The target is the RNA-binding protein KhpA, from unclassified Candidatus Dependentiae: MIKDLVEYTIKKIVEEPEKVSVIETQEGKRIVLEVRVASVDVGKVIGKEGRTIKALRNMVSALSEKDSEFLLDVVEAK

The starting binder is a nanobody: EVQLVESGGGLVQAGGSLRLSCVASGITISGRLMAWYRQPPGNERDWVATIGYKSTNYADSVKGRFTVSRDNAKNTLYLQMNSLEPEDTATYYCWDDKSDIWGQGTLVTVSS

Both chains are numbered sequentially, with no antibody numbering scheme. The site on the target combines a helical surface (V42, G43, I46, I53, K54, R57), the G47 to G50 loop, and strands bearing E27, V32 and L71 to E76. The nanobody's framework lies against the loop and V42 to I46, its CDR3 faces target K54 and R57, and its CDR2 runs along the strands.

All structures and outcomes here are computed, and none has experimental support. Each step mutates the best binder so far, called the parent sequence, and is judged against it.

The first step is N57->R. In CDR2, binder N57 rests against target V42 and hydrogen bonds to the backbone of target V74. With this mutation, predicted affinity falls sharply. No reliable bound structure emerges, so we can only infer that a long, charged side chain is a poor match beside V42.

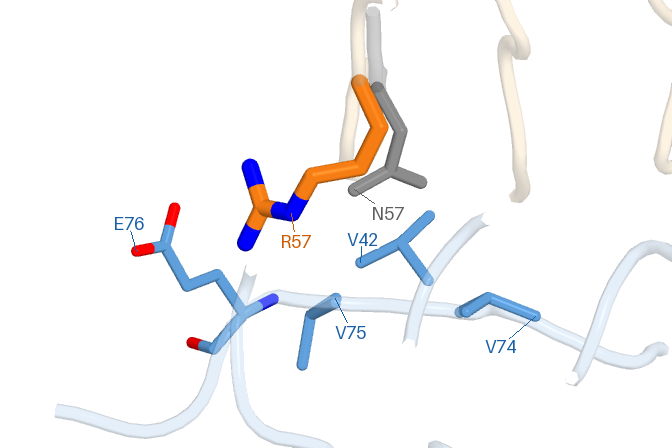
Binder N57->R near target V42, V74, V75 and E76, with the old side chain gray, the new one orange and target residues blue. The close-ups each come from a single predicted structure, whose polar contacts are dashed; the discussion ignores those that don't recur across predictions.

Next, N57->Y/D97->E changes the same asparagine along with CDR3's D97, which forms a salt bridge with target R57. The variant is expected to bind less avidly than the parent sequence. Y57 spreads over target V42 and V74 to E76, while E97 keeps the bridge and reaches target I53. However, binder S55 loses its backbone hydrogen bond to target D73, perhaps because the ring displaces CDR2.

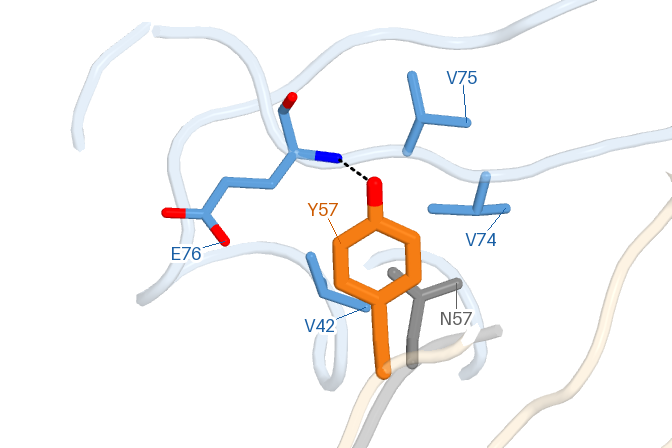
Binder N57->Y with target V42, V74, V75 and E76.

N57->V again replaces the asparagine that touches target V42 and V74. Predicted affinity goes up, and this becomes the parent sequence. V57 gives up the hydrogen bond but sits against target V42 and V75. A compact hydrocarbon probably suits these two valines better than a polar amide does.

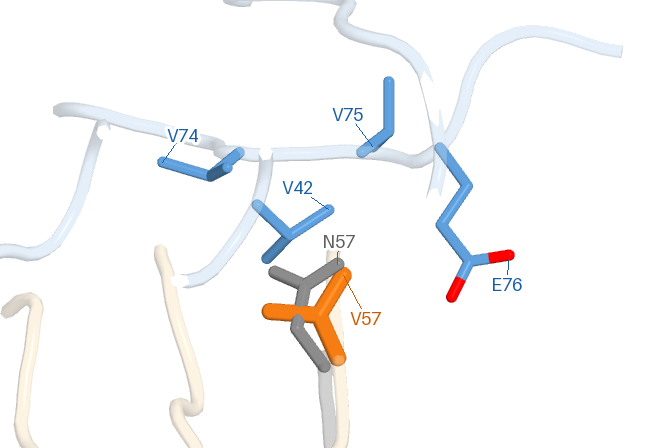
Binder N57->V beside target V42, V74, V75 and E76.

In L33->I/K54->R, the CDR1 leucine being replaced touches target L72, and the CDR2 lysine bonds to target D73 through its backbone. The variant shows reduced binding in the prediction. R54 forms salt bridges with target E27 and E34, but I33 shifts to target L71, and the framework loses bonds to target G47 and K48. Those losses may outweigh the new charge pairs.

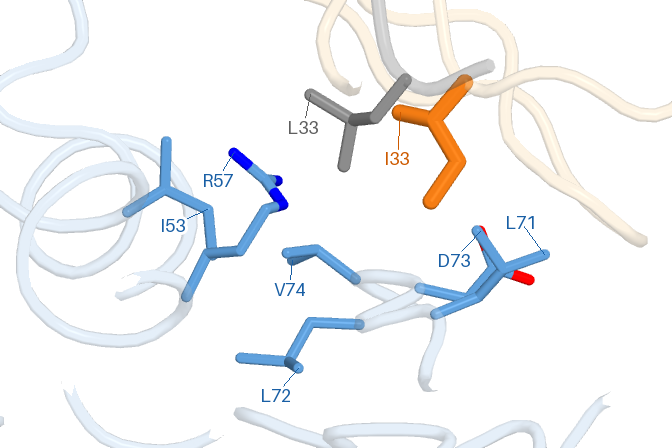
Binder L33->I with target I53, R57 and L71 to V74.

G52->H/K98->M alters a CDR2 glycine that grazes target L72 and D73 and a CDR3 lysine lying against target R57. The variant is predicted to engage the target far less strongly than the parent sequence. No trustworthy complex is obtained. Histidine may crowd the strand, though the methionine could also be responsible.

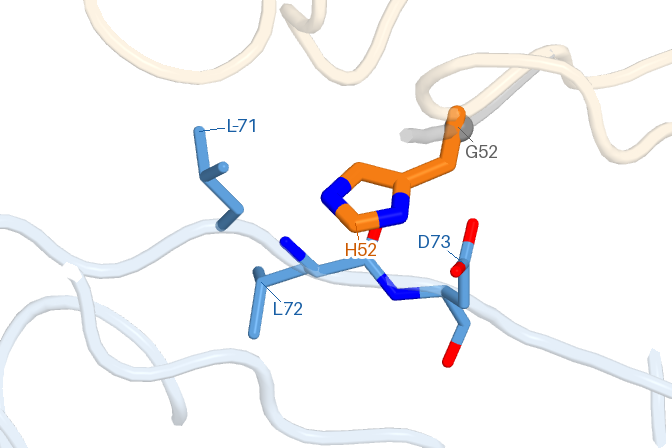
Binder G52->H, laid onto the earlier design's pose, near target L71, L72 and D73.

Now consider G31->S/Y53->A. In CDR1, G31 only brushes target L71, whereas CDR2's Y53 covers target E27, V32 and L71 and hydrogen bonds to E27, L72 and D73. With these mutations, computed affinity falls. S31 gains a hydrogen bond to target R30, but A53 retains only the V32 contact and the backbone bond to D73. Alanine plausibly covers too little of this greasy patch.

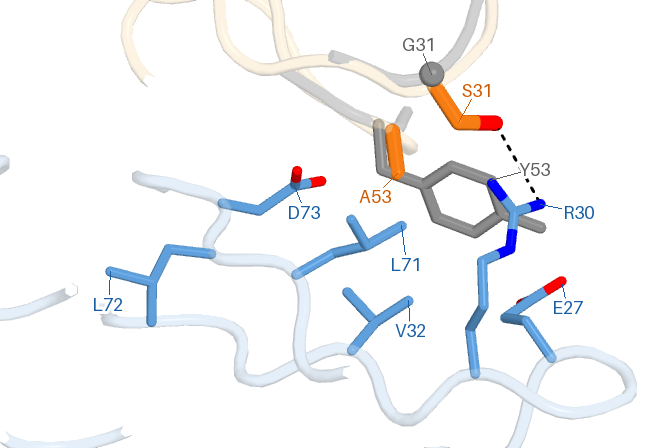
Binder Y53->A and G31->S with target E27, R30, V32 and L71 to D73.

G52->Q changes only the glycine that skims target L72 and D73. The variant is likely, by prediction, to bind less avidly than the parent sequence. Q52 meets target D73 and bonds to the V74 backbone, yet neighboring binder Y53 loses its backbone pairing with target L72 and its packing against E27. A large side chain here seems to disturb its neighbor.

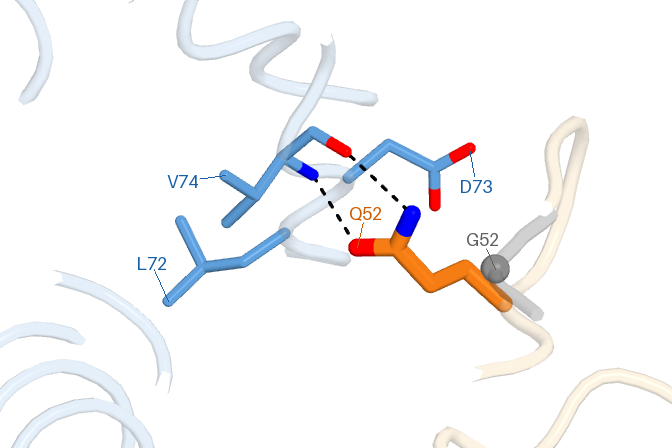
Binder G52->Q beside target L72, D73 and V74.

K54->H replaces the binder lysine whose backbone bonds to target D73. Predicted affinity goes down. H54 keeps that bond, but binder Y53 again loses its pairing with target L72. Histidine is shorter and mostly neutral, so it may complement the acidic surface around target E27 less well.

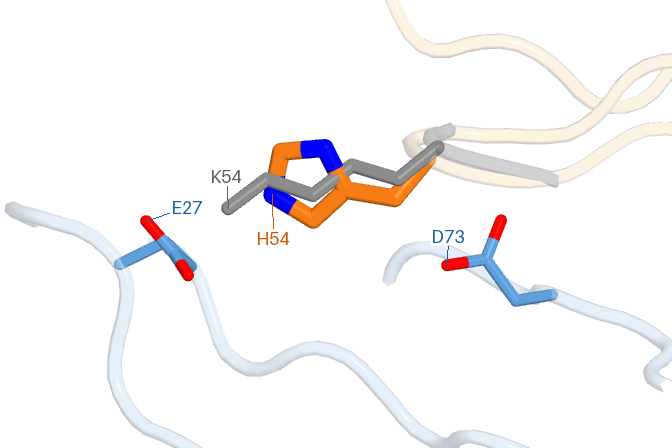
Binder K54->H with target E27 and D73.

V57->D puts an acid in place of the valine nestled against target V42 and V75. Modelled binding is reduced. D57 still touches V42 but loses V75. A carboxylate is costly to strip of water, and these hydrophobic neighbors probably offer nothing in return.

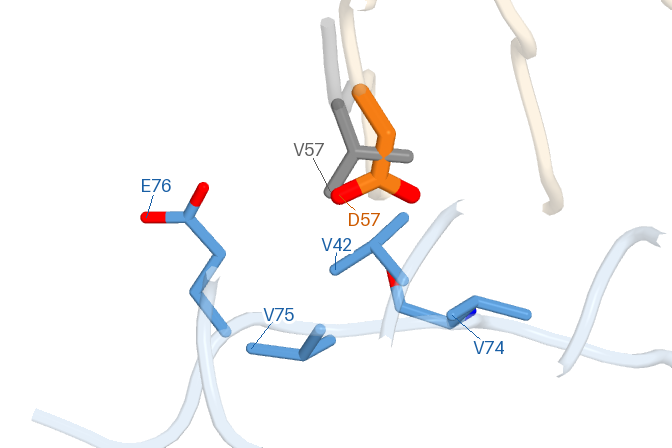
Binder V57->D near target V42, V74, V75 and E76.

V57->F/D100->E changes that valine together with CDR3's D100, which forms a salt bridge with target K54. The variant is predicted to engage the target much less strongly than the parent sequence. F57 touches target V42 and V74 to E76, as tyrosine did, but E100 loses the bridge and binder Y37 loses its bond to target G47. Either the bulky ring or the longer acid could be the cause.

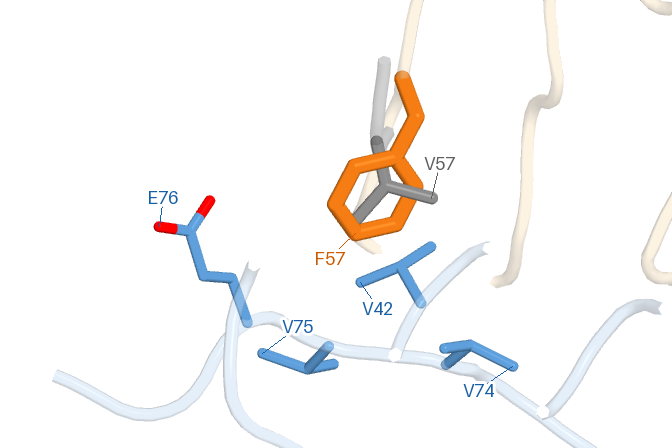
Binder V57->F with target V42, V74, V75 and E76.

G52->S/S55->N pairs the glycine near target L72 and D73 with a CDR2 serine that hydrogen bonds to target D73 and the V74 backbone. Predicted affinity stays about where it was, and the parent sequence is kept. N55 holds on to D73, while S52 also bonds to D73 and takes over the bond to V74. These small polar residues appear to share out the same job.

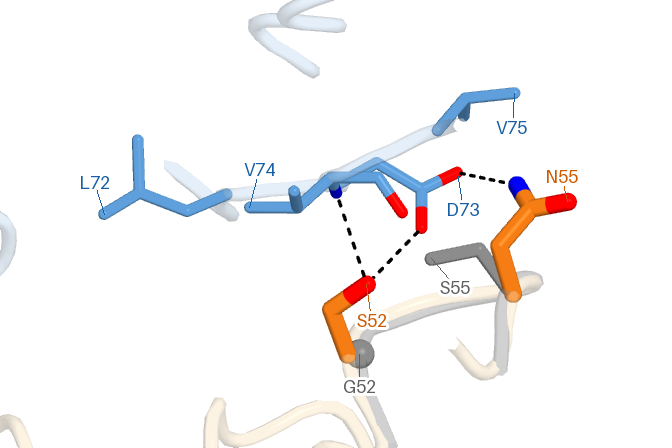
Binder S55->N and G52->S along target L72 to V75.

The next step is T50->V/K54->R. In CDR2, T50 leans on target I46, and K54 has its backbone bond to target D73. The variant is expected to bind more avidly and becomes the parent sequence. V50 keeps the I46 contact with a methyl in place of a hydroxyl, which should suit a hydrophobic partner. R54 adds a salt bridge to target E27. Neither mutation is isolated, and the same arginine lost ground when paired with I33.

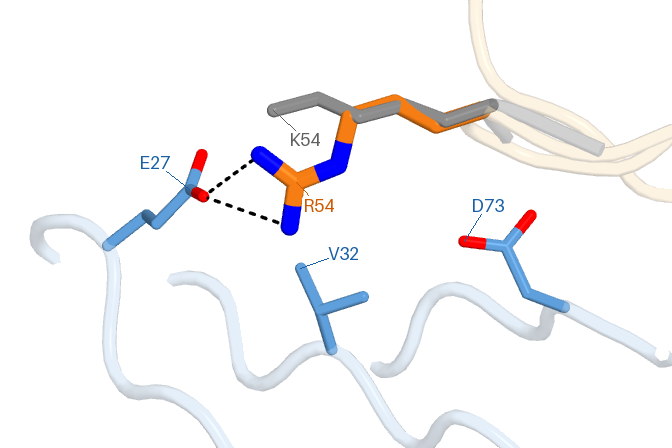
Binder K54->R with target E27, V32 and D73.

Y53->D replaces the tyrosine that covers target E27, V32 and L71 and makes backbone bonds to L72 and D73. Predicted affinity goes down. Of these contacts, D53 keeps only the bond to D73, and its charge sits close to target E27. Lost hydrophobic cover and repulsion probably both contribute.

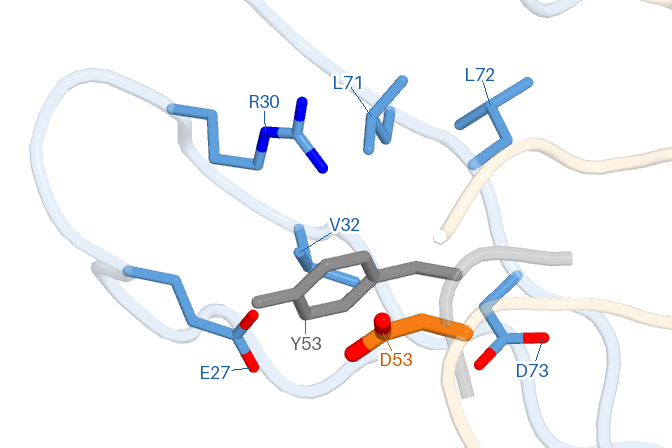
Binder Y53->D among target E27, R30, V32 and L71 to D73.

Y53->D/R54->G repeats that mutation and also removes the arginine that holds target E27 and D73. The variant shows greatly reduced binding in the model. D53 hardly reaches D73, and G54 makes no lasting contact. The drop exceeds that for Y53->D alone, suggesting that the arginine's charge, or a backbone stiffer than glycine's, helps keep CDR2 seated.

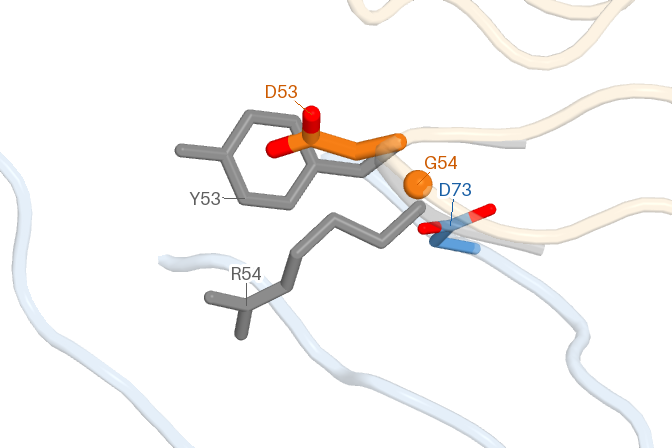
Binder Y53->D and R54->G near target D73, with the old binder laid onto the new pose.

In L33->F/Y58->F, the leucine now touches target I53 and L72, while CDR2's Y58 has no consistent partner. The variant is predicted to engage the target less strongly than the parent sequence. F33 additionally reaches target I46 and V74, and F58 grazes target E76, but binder Y37 and E44 stop packing against target K48. The larger ring at 33 may tilt the framework, though the contacts do not settle this.

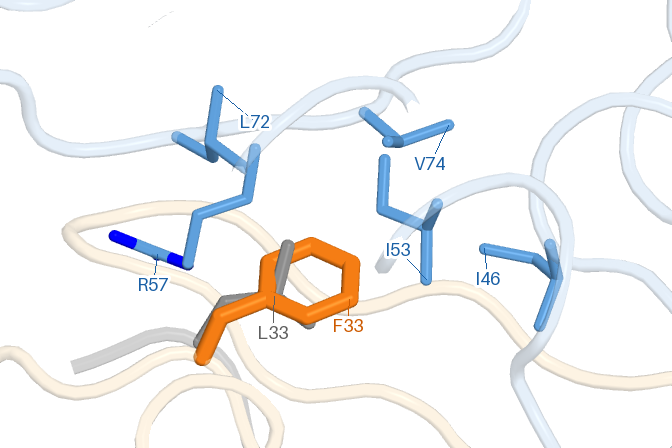
Binder L33->F with target I46, I53, R57, L72 and V74.

Y53->P/D97->E changes the tyrosine over target E27, V32 and L71 and the aspartate paired with target R57. With these mutations, computed affinity rises, giving a new parent sequence. P53 lacks the tyrosine's backbone bonds but lies against target V32, L71 and D73, and binder R54 gains a hydrogen bond to target T25. E97 keeps its bridge and adds target I53. Proline may stiffen the loop while still covering the patch. Credit is uncertain, since E97 made the same contacts in the losing Y57 variant.

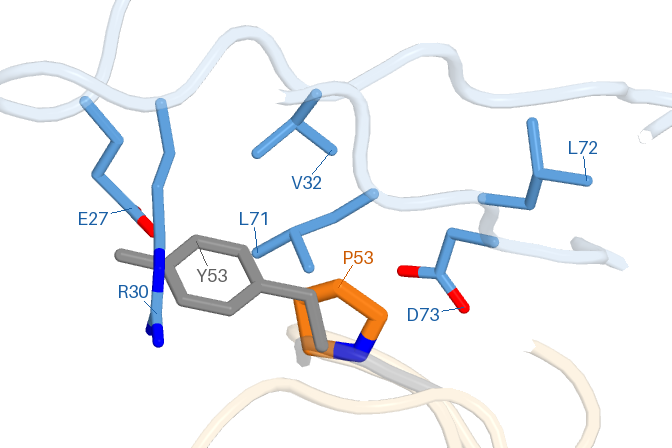
Binder Y53->P among target E27, R30, V32 and L71 to D73.

S55->I/W95->L replaces the serine bonded to target D73 and V74 and the CDR3 tryptophan lying on target G50, I53 and K54. The variant is expected to bind far less avidly than the parent sequence. No dependable binding geometry is found. Isoleucine cannot make the serine's side-chain hydrogen bonds, and leucine offers less surface than tryptophan, so either could matter.

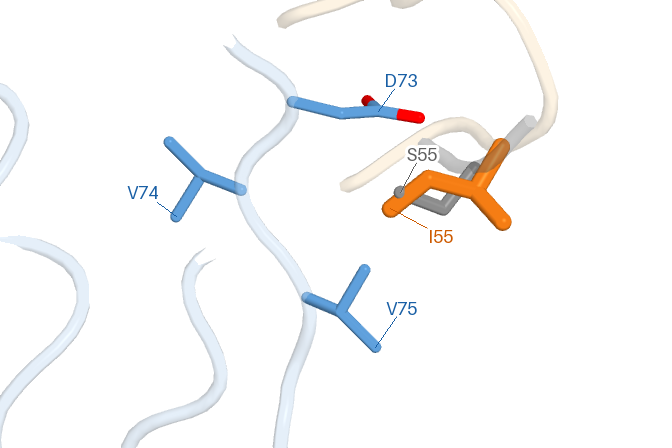
Binder S55->I beside target D73, V74 and V75.

S55->Q lengthens the same residue, which bonds to target D73 and V74. Predicted affinity goes down. Q55 moves along to target V75 and the E76 backbone, abandoning the serine's bonds, and binder P53 loses target V32 and L71. Glutamine is polar but apparently too long to hold CDR2 in place.

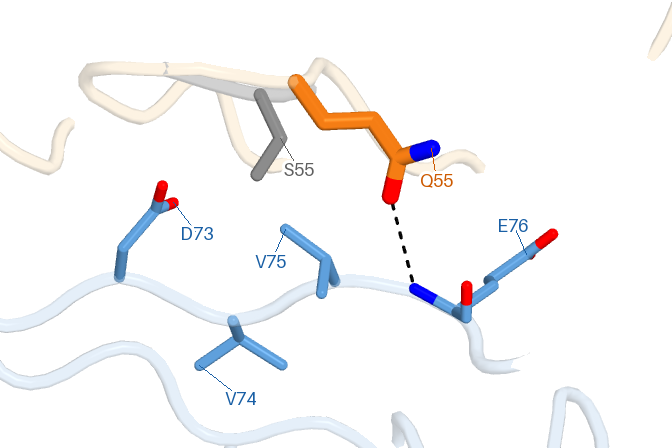
Binder S55->Q along target D73 to E76.

The best design overall carries T50->V/Y53->P/K54->R/N57->V/D97->E. It has a confidently modelled interface and is predicted to bind far better than the starting nanobody.

Its sequence is: EVQLVESGGGLVQAGGSLRLSCVASGITISGRLMAWYRQPPGNERDWVAVIGPRSTVYADSVKGRFTVSRDNAKNTLYLQMNSLEPEDTATYYCWDEKSDIWGQGTLVTVSS

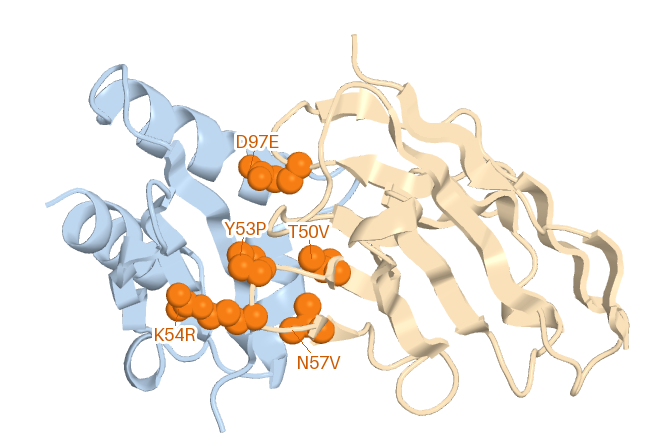
The whole final complex, with the target pale blue, the binder pale orange and side chains that differ from the start as orange spheres.

For this target, the predictions favor a CDR2 fitted closely to the strand around target D73. They prefer glycine or a small residue at binder position 52 and a short hydrogen-bonding residue at 55. Position 53 does well with a ring, proline or tyrosine, over target V32 and L71, and position 54 with a long positive side chain facing target E27 and E34. Valine at 57, against target V42, is the one gain shown by a single mutation, and valine at 50 plausibly suits target I46.

Elsewhere, the favored design keeps binder L33 on target L72, W95 on target G50, I53 and K54, an acid at 97 for target R57, and D100 for target K54. Framework residues Y37, W47 and W102, never varied here, hold the stretch from target V42 to G50.

The predictions argue against charged or aromatic residues at binder position 57, bulk at 52, an acid at 53, histidine or glycine at 54, and a long side chain at 55, although some of this evidence comes from paired mutations. A side chain that touches more of the target often comes with lost contacts elsewhere, so judge each mutation across the whole interface.